A nanobody against the ThsB TIR-like domain, mutant by mutant

A tryptophan, set in a helix and tucked against a nanobody's valine and phenylalanine, is the landmark of this site on the Thoeris protein ThsB TIR-like domain-containing protein from Actinomycetes. None of these binders has been made or assayed, and structures and outcomes alike are computed.

The target sequence: MANKTVFIAFAKEDERTRDLFVGQRKLGNTPYDWTDMSVKNPYDTEWKERVRTRIRRSDGVIALISSSTPNAAGQLWEIKCAREEDKPLLGIWIEDGYRTKPVQMGTAPCKTWTWQNVGDFIDGL

The starting nanobody: EVQLVESGGGLVQPGGSLTLSCAASGSTSNIIVTAWYRQAPGKKRELVAGITMDGGTFYMDSVKGRFTISRDNAKNSVYLQMNSLRAEDTAVYYCAALAFDPYDYNIFGLYWGQGTLVTVSS

Predicted starting complex, target first:
């Protein structure tokens, strides 16, 4: 079976929830320069090129969707980039009671946050 | 990169017990979830049980109360204790790990072992 990788698109306001999604590891002591990648600027050509490169290298993209997402221009650009690069794309609802799918997701599905849904997506890539 | 090796499969009678082991090597500190999947002939692969890095466990409904997942961090190993085995538990069992990229925490991957066959037959 082939190993697969995914890029995680999230709103800056959801950084702590993203940390819980990846197993509650604190990011302040990571072995790489995380702060450069957490600063999202969809008007910055260099930031966009770095994100596009990372998405191109991934087999798919997971977007963590919350009430912050409609105002998260960086996350919305990452989602748009995933579709431009023709990458498989899954939304995960991370906020109870919030189920509004961003238009940038297009026809890509959004599902509840379970390890079954995440694993099924990655396994199908 | 993470490598996974399963062991412990075999032939067992209905009602019997079996323990599967999944030994992880490589970048094992990056693993956030280790899970067991199974695939019976002609069937879709299905999640059986999993364990998170903080020790949380989850099970598919049909195995709750019969299967127990556990972890030994010193051995970088995850175990699936299977009790009260039934014919419908016959499958190839795969260990899978979800791990973050050590250089980019926005990237994580799903890694698979080669599988171990469990046959439950009289």
């Amino acid at each position: 079976m082939a190993n697969k990788t995914v890029f995680i698109a999230f709103a800056k306001e959801d950084e702590r929830t993203r940390d819980l999604f990846v197993g509650q590891r604190k990011l302040g002591n990571t072995p790489y320069d995380w702060t450069d990648m957490s600063v999202k600027n969809p008007y910055d050509t260099e930031w966009k090129e770095r994100v596009r490169t990372r998405i191109r290298r991934s087999d798919g993209v997971i977007a963590l969707i919350s009430s912050s997402t409609p105002n998260a221009a960086g996350q919305l650009w990452e989602i748009k980039c995933a579709r431009e690069e023709d990458k498989p794309l899954l939304g995960i609802w991370i906020e109870d009671g919030y189920r509004t799918k961003p238009v940038q997701m297009g026809t890509a599905p959004c599902k509840t946050w379970t390890w079954q849904n995440v694993g099924d997506f990655i396994d199908g890539l | 990169e993470v490598q996974l090796v399963e062991s412990g499969g075999g032939l067992v009678q209905p009602g019997g017990s079996l323990t599967l082991s999944c030994a992880a090597s490589g970048s094992t500190s990056n693993i956030i979830v280790t899970a067991w999947y199974r695939q019976a002939p002609g069937k879709k692969r299905e999640l059986v049980a999993g364990i998170t890095m903080d020790g949380g466990t989850f099970y598919m409904d049909s195995v709750k109360g019969r299967f127990t997942i556990s972890r030994d961090n010193a051995k970088n190993s995850v175990y699936l204790q299977m009790n009260s085995l039934r014919a419908e538990d016959t499958a190839v069992y795969y260990c899978a790990a979800l791990a973050f990229d050590p250089y980019d925490y926005n990237i994580f991957g799903l890694y698979w072992g080669q599988g171990t066959l469990v046959t439950v037959s009289s």

Numbering runs sequentially along each chain and follows no antibody scheme. In the starting model, the nanobody's third binding loop, CDR3, lies along a target strand, with binder Asn106, Phe108 and Leu110 pairing backbone to backbone with target Ile8, Val6 and Lys4. Binder Val33 in CDR1 and Phe58 in CDR2 meet the landmark, target Trp115. This design is the first running best.

We begin with asparagine in place of binder Leu110, in CDR3. It seems from the prediction that this mutant binds about as strongly as the running best. Both residues pair with the backbone of target Lys4 and touch target Ile122. The amide adds a hydrogen bond and packing at Lys4 without evident profit, so leucine stays.

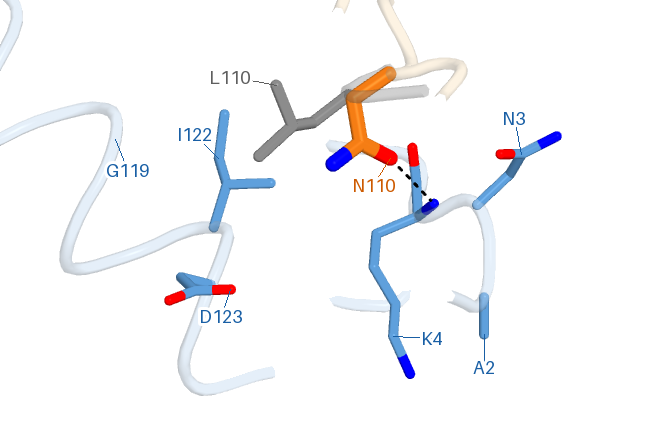
Asparagine in place of Leu110 near target Lys4 and Ile122, with the old side chain gray, the new one orange and target residues blue. In every panel, a dashed line is a polar contact in that particular model; the text counts only contacts that most of the models share.

Leucine in place of binder Pro102, in CDR3, appears inconsequential for predicted binding. Proline only grazes target Pro31 and Tyr32, whereas leucine rests against the Tyr32 ring, and binder Asn106 gains a hydrogen bond to target Arg54. Added contacts need not improve a design, and proline is kept.

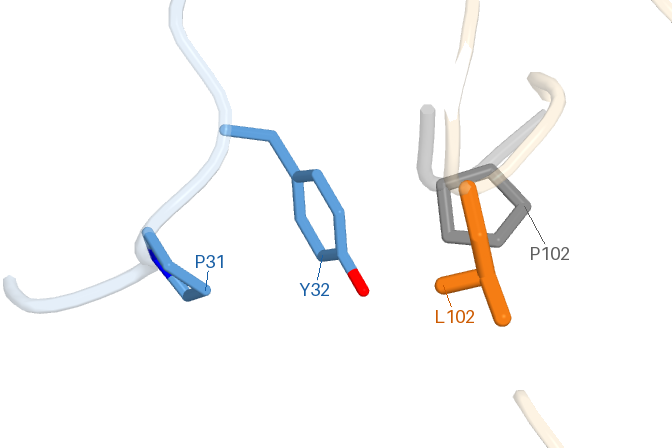
Leucine in place of Pro102, beside target Pro31 and Tyr32.

With glutamine in place of binder Tyr111, at the end of CDR3, the modelled interaction loses strength against the running best. Tyrosine lies against target Asn3, but the mutant cannot be placed reliably on the target. Perhaps the broad ring steadies the end of the paired strand better than a flexible amide can. Tyrosine stays.

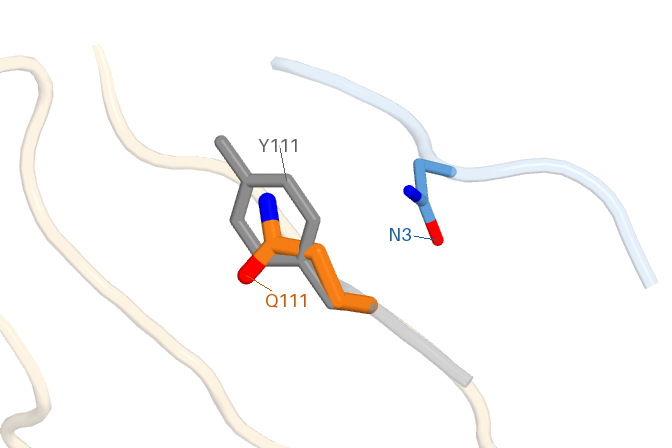
Glutamine in place of Tyr111, beside target Asn3.

Next come glutamine in place of binder Met53, in CDR2, and methionine in place of binder Asn106, in CDR3. This mutant is predicted to bind far less strongly than the running best and is dropped. Originally, Met53 touches target Gly23, while Asn106 sits against target Phe7 and hydrogen-bonds to the backbone of target Ile8. The mutant has no trustworthy bound structure, and this comparison alone cannot divide the blame.

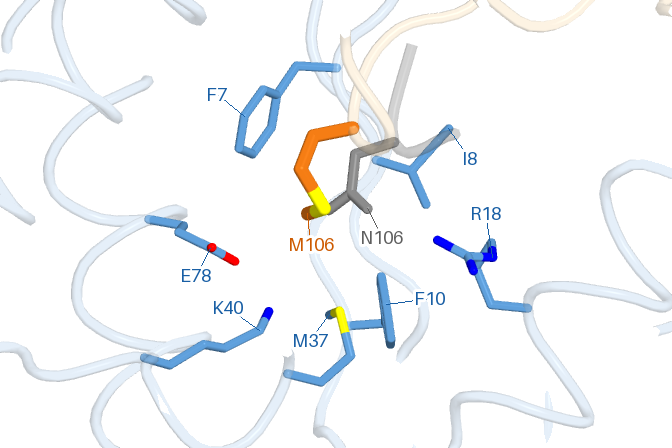
Methionine in place of Asn106, among target Phe7, Ile8, Phe10 and Met37.

Leucine in place of binder Phe100, in CDR3, appears to leave computed binding unchanged. Phenylalanine has no consistent partner here. Leucine reaches target Arg25, and binder Tyr105 picks up target Phe10, but the extra packing seems to count for little and the mutation is not kept.

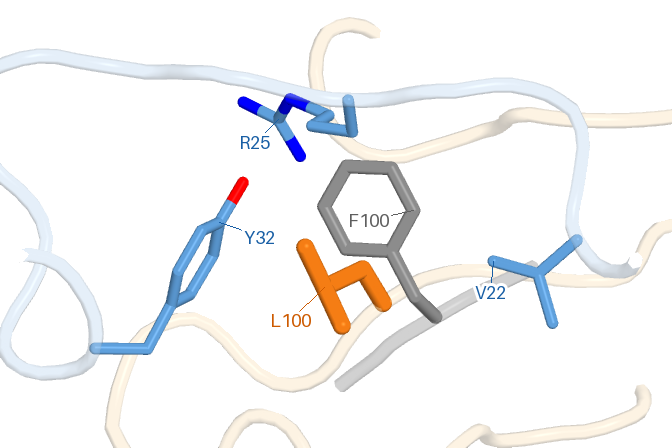
Leucine in place of Phe100, near target Val22, Arg25 and Tyr32.

With only glutamine in place of binder Met53, the predicted interaction keeps the strength of the running best. Methionine's contact with target Gly23 gives way to a light brush along target Gly23, Gln24 and Arg25. Since this is tolerated, the earlier double mutant probably suffers from its methionine at 106, alone or in combination. The running best is unchanged.

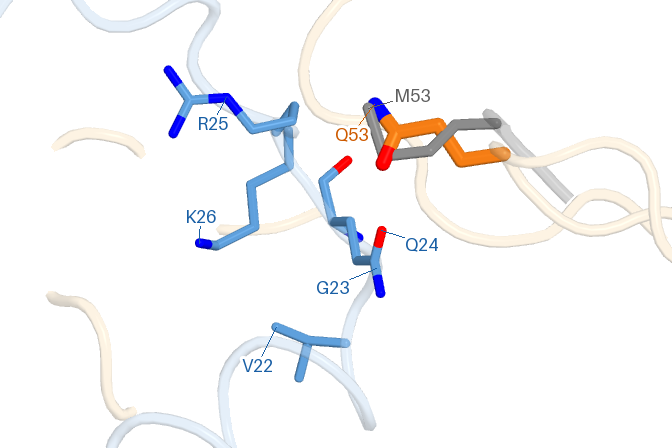
Glutamine in place of Met53, alongside target Gly23, Gln24 and Arg25.

Now take methionine in place of binder Asp104, in CDR3, with glutamine in place of binder Tyr111. It seems from the computation that this mutant binds far less strongly than the running best. It gives up the carboxylate that pairs with target Arg54 and the ring that meets target Asn3, and its placement is uncertain. The glutamine alone does less harm, which suggests that the salt bridge matters too. Neither mutation is kept.

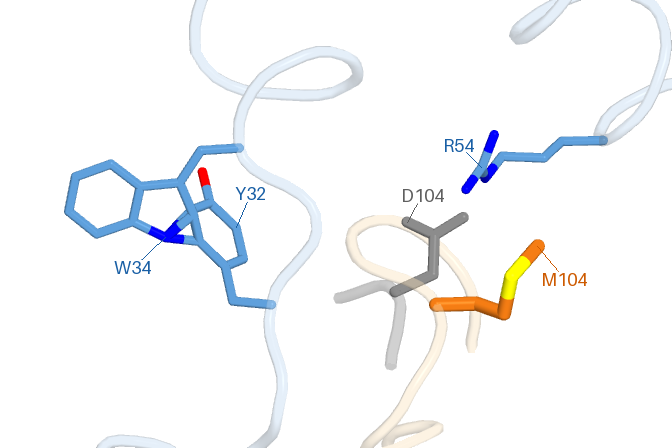
Methionine in place of Asp104, near target Tyr32, Trp34 and Arg54.

Leucine in place of binder Asn106, together with tyrosine in place of binder Leu110, appears neutral for predicted binding. Both positions retain their backbone pairing, and the tyrosine still meets target Ile122. The new leucine trades asparagine's side-chain hydrogen bond for a wider nonpolar contact with target Phe7, Phe10 and Met37. The pair is not adopted, but it shows that losing the amide cannot by itself explain the result with methionine at 106.

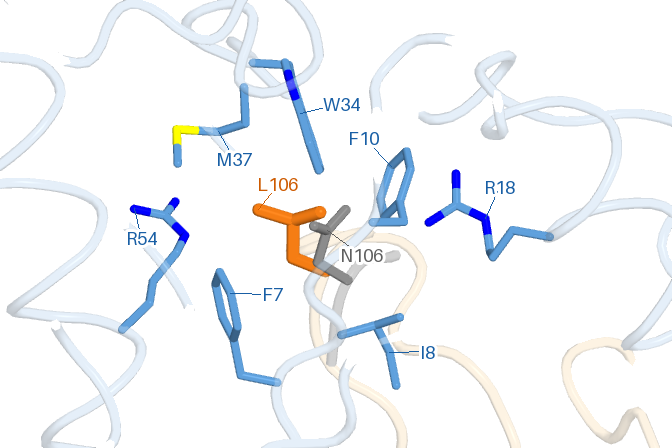
Leucine in place of Asn106, among target Phe7, Ile8, Phe10 and Met37.

With histidine in place of binder Gly109, in CDR3, the modelled interaction gains strength over the running best. Glycine scarcely reaches target Lys4 and Thr5, while histidine both leans on Thr5 and hydrogen-bonds to it. A polar ring plausibly suits threonine, which offers a methyl group and a hydroxyl. Elsewhere, binder Tyr105 gains contact with target Phe10 and Glu15, and binder Asn106 bonds to target Arg54. This mutant becomes the running best.

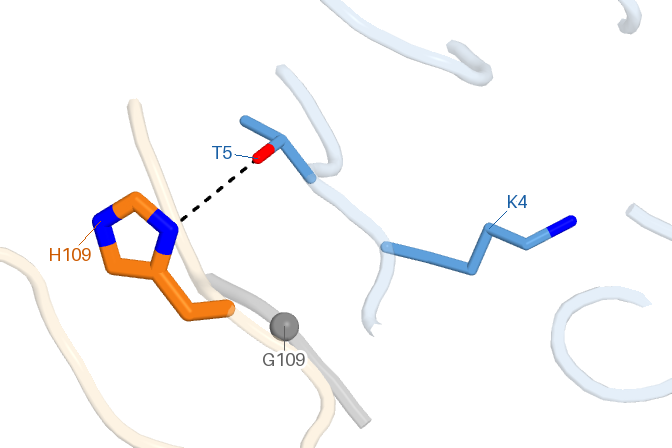
Histidine in place of Gly109, beside target Lys4 and Thr5.

The next mutant has tyrosine in place of binder Phe100 and arginine in place of binder Tyr105, both in CDR3. It is expected to bind about as strongly as the running best. Phe100, which now touches target Tyr32, gives way to a ring that meets target Leu27 and hydrogen-bonds to target Thr30. Tyr105 lies among target Phe10, Glu15, Arg18, Trp34 and Met37. Arginine exchanges much of that packing for salt bridges to target Glu15 and Asp19, but comes close to the positive Arg18. These effects may cancel, and neither mutation is kept.

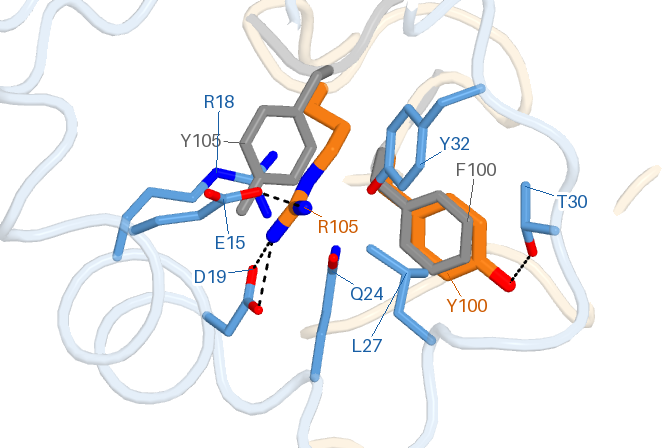
Arginine in place of Tyr105 and tyrosine in place of Phe100, with target Glu15, Arg18, Asp19, Leu27 and Thr30.

Proline in place of binder Tyr105 appears inconsequential for modelled binding. The hydrogen bond to target Asp19 goes, but the backbone still bonds to target Arg18, and proline nestles against target Tyr32, Trp34 and Met37. Tyrosine, arginine and proline all share that backbone bond here, which may explain the tolerance. Tyrosine stays.

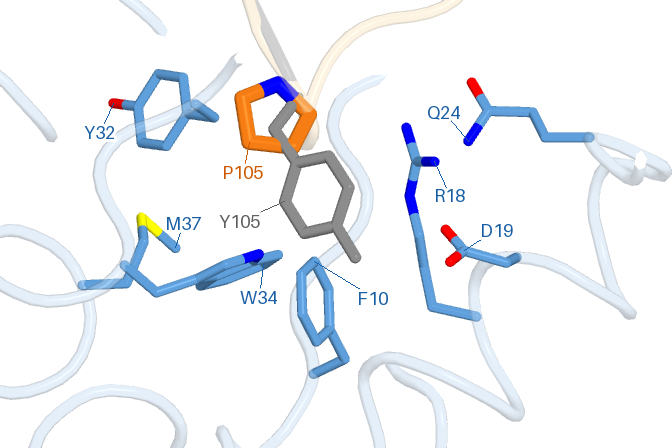
Proline in place of Tyr105, among target Arg18, Tyr32, Trp34 and Met37.

With arginine in place of binder Phe108 and tyrosine in place of binder His109, the predicted interaction loses a great deal of strength against the running best. Phe108 normally lies against target Ile8, Arg18 and Val22, and His109 bonds to target Thr5. No dependable arrangement emerges for the mutant. A positive charge could be unwelcome among nonpolar residues and beside another arginine, but neither mutation is tested alone. Both are discarded.

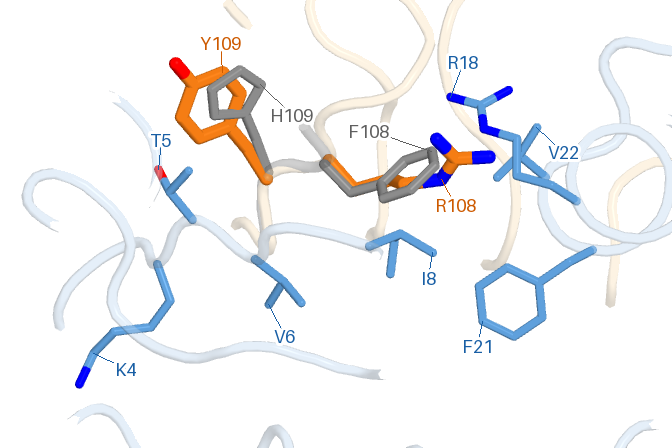
Arginine in place of Phe108 and tyrosine in place of His109, laid onto the earlier design's pose near target Thr5, Ile8, Arg18 and Val22.

Consider alanine in place of binder Met53 with glutamine in place of binder Phe100. It seems from the prediction that this mutant binds more strongly than the running best. Alanine lets go of target Gly23, while position 100 swaps its contact with target Tyr32 for a hydrogen bond to target Arg18. An amide oxygen is a natural acceptor for arginine, although the credit belongs to the pair. Both mutations are carried forward.

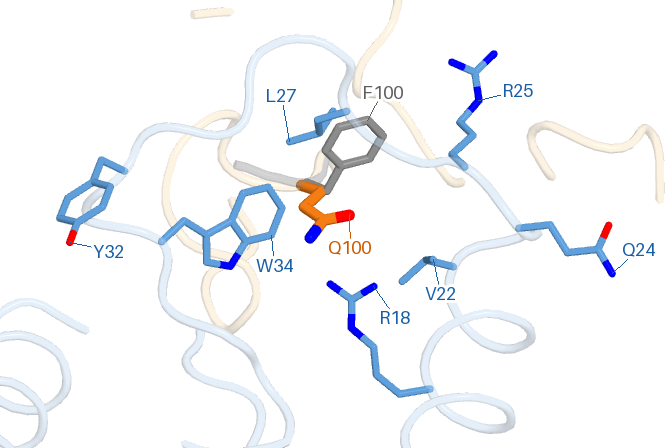
Glutamine in place of Phe100, near target Arg18, Tyr32 and Trp34.

Glycine in place of binder Asp54, in CDR2, appears to make no real difference to computed binding. Either residue merely skims target Gly23, so there is probably little to lose. Binder Trp112 gains a hydrogen bond to the backbone of target Ala2 without evident benefit, and aspartate remains.

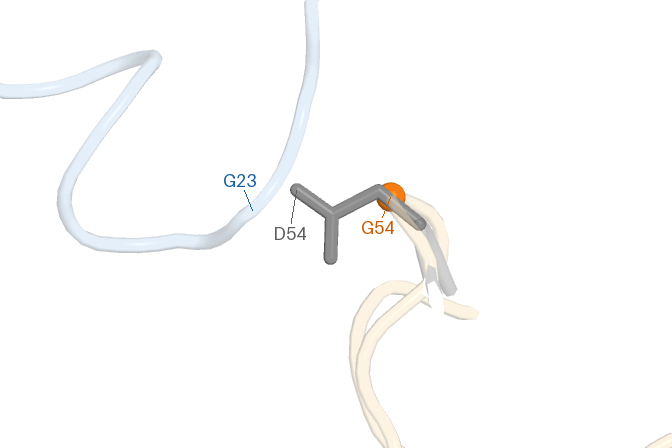
Glycine in place of Asp54, beside target Gly23.

With glutamate in place of binder Asp104, the modelled interaction keeps the strength of the running best. The longer acid preserves the salt bridge to target Arg54 and adds packing against it, while binder Asn106 loses its bond to that arginine. Charge seems to matter more than length here. Aspartate is retained.

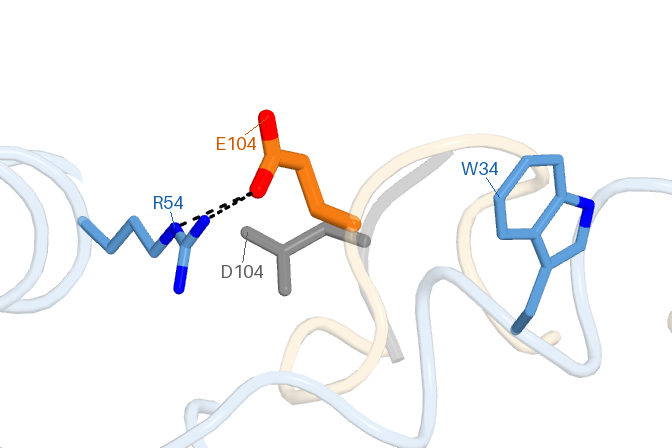
Glutamate in place of Asp104, beside target Trp34 and Arg54.

Tryptophan in place of binder Asn30, in CDR1, gives a mutant predicted to bind more strongly than the running best. Asparagine has no lasting contact, but the large indole reaches target Pro31 and Trp34, and binder Gln100 also settles against Trp34. Proline and aromatic rings make good partners for an indole, so newly covered nonpolar surface is the likely reason. The tryptophan joins the running best.

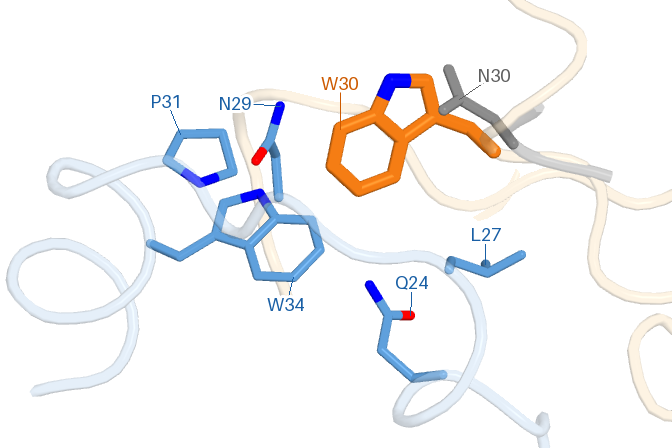
Tryptophan in place of Asn30, near target Pro31 and Trp34.

Tyrosine in place of binder Ile32, in CDR1, with phenylalanine in place of binder Asn106, appears severely detrimental to predicted binding. The tyrosine keeps isoleucine's contact with target Val22, adds target Gln24 and hydrogen-bonds to the target's own Tyr32. The phenylalanine retains the backbone pairing and spreads over target Phe7, Phe10, Asp36, Met37 and Lys40. However, asparagine's side-chain bonds to target Ile8 and Arg54 vanish, and binder Gln100 leaves target Trp34. The bulky rings may strain the fit, though the contacts do not clearly explain so large a loss. Neither mutation is kept.

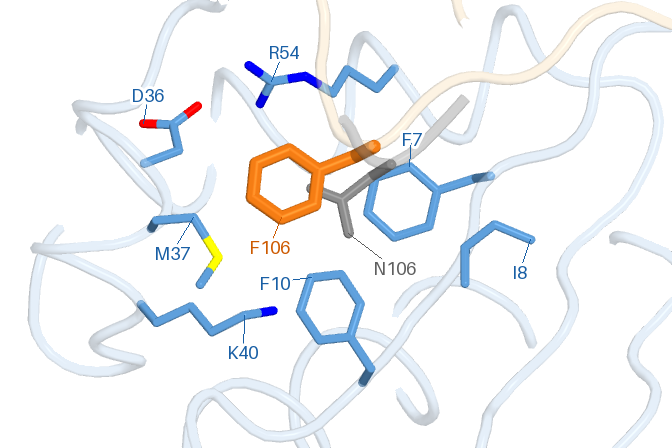
Phenylalanine in place of Asn106, among target Phe7, Phe10, Asp36, Met37 and Lys40.

The best design overall carries Trp30, Ala53, Gln100 and His109, and is predicted to bind far more strongly than the start, with a confidently modelled interface.

Its sequence: EVQLVESGGGLVQPGGSLTLSCAASGSTSWIIVTAWYRQAPGKKRELVAGITADGGTFYMDSVKGRFTISRDNAKNSVYLQMNSLRAEDTAVYYCAALAQDPYDYNIFHLYWGQGTLVTVSS

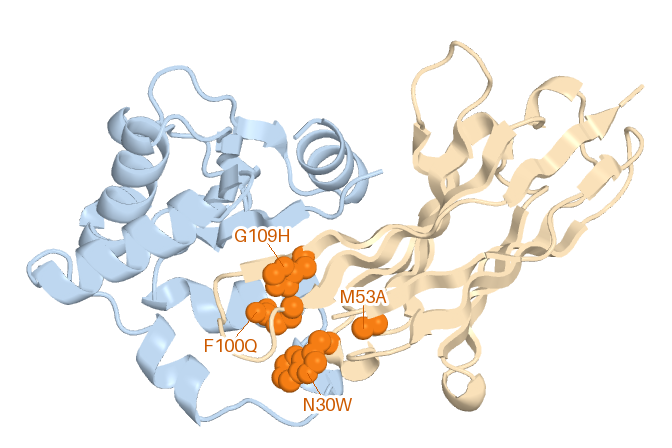
The whole final complex, with the target pale blue, the binder pale orange and side chains that differ from the start as orange spheres.

For this target, the predictions favor a CDR3 whose backbone pairs with target Lys4, Val6 and Ile8. Along that loop they favor an acid at binder position 104 facing target Arg54, a ring that can hydrogen-bond to target Thr5 at 109, as histidine does, tyrosine at 111, and probably a nonpolar ring at 108. Around it, they favor a large aromatic at binder position 30 against target Pro31 and Trp34, and glutamine at 100, facing target Arg18, together with alanine at 53. Binder Val33, Thr52 and Phe58 cover target Trp115, and binder Arg45 pairs with target Asp123, though no mutant tests those positions.

Binder positions 54, 102, 105 and 110 accept the alternatives tried with little predicted effect. The predictions argue against glutamine at 111 and, on the evidence of double mutants only, against removing the charge at 104, placing methionine at 106, combining arginine at 108 with tyrosine at 109, or putting aromatic rings at both 32 and 106.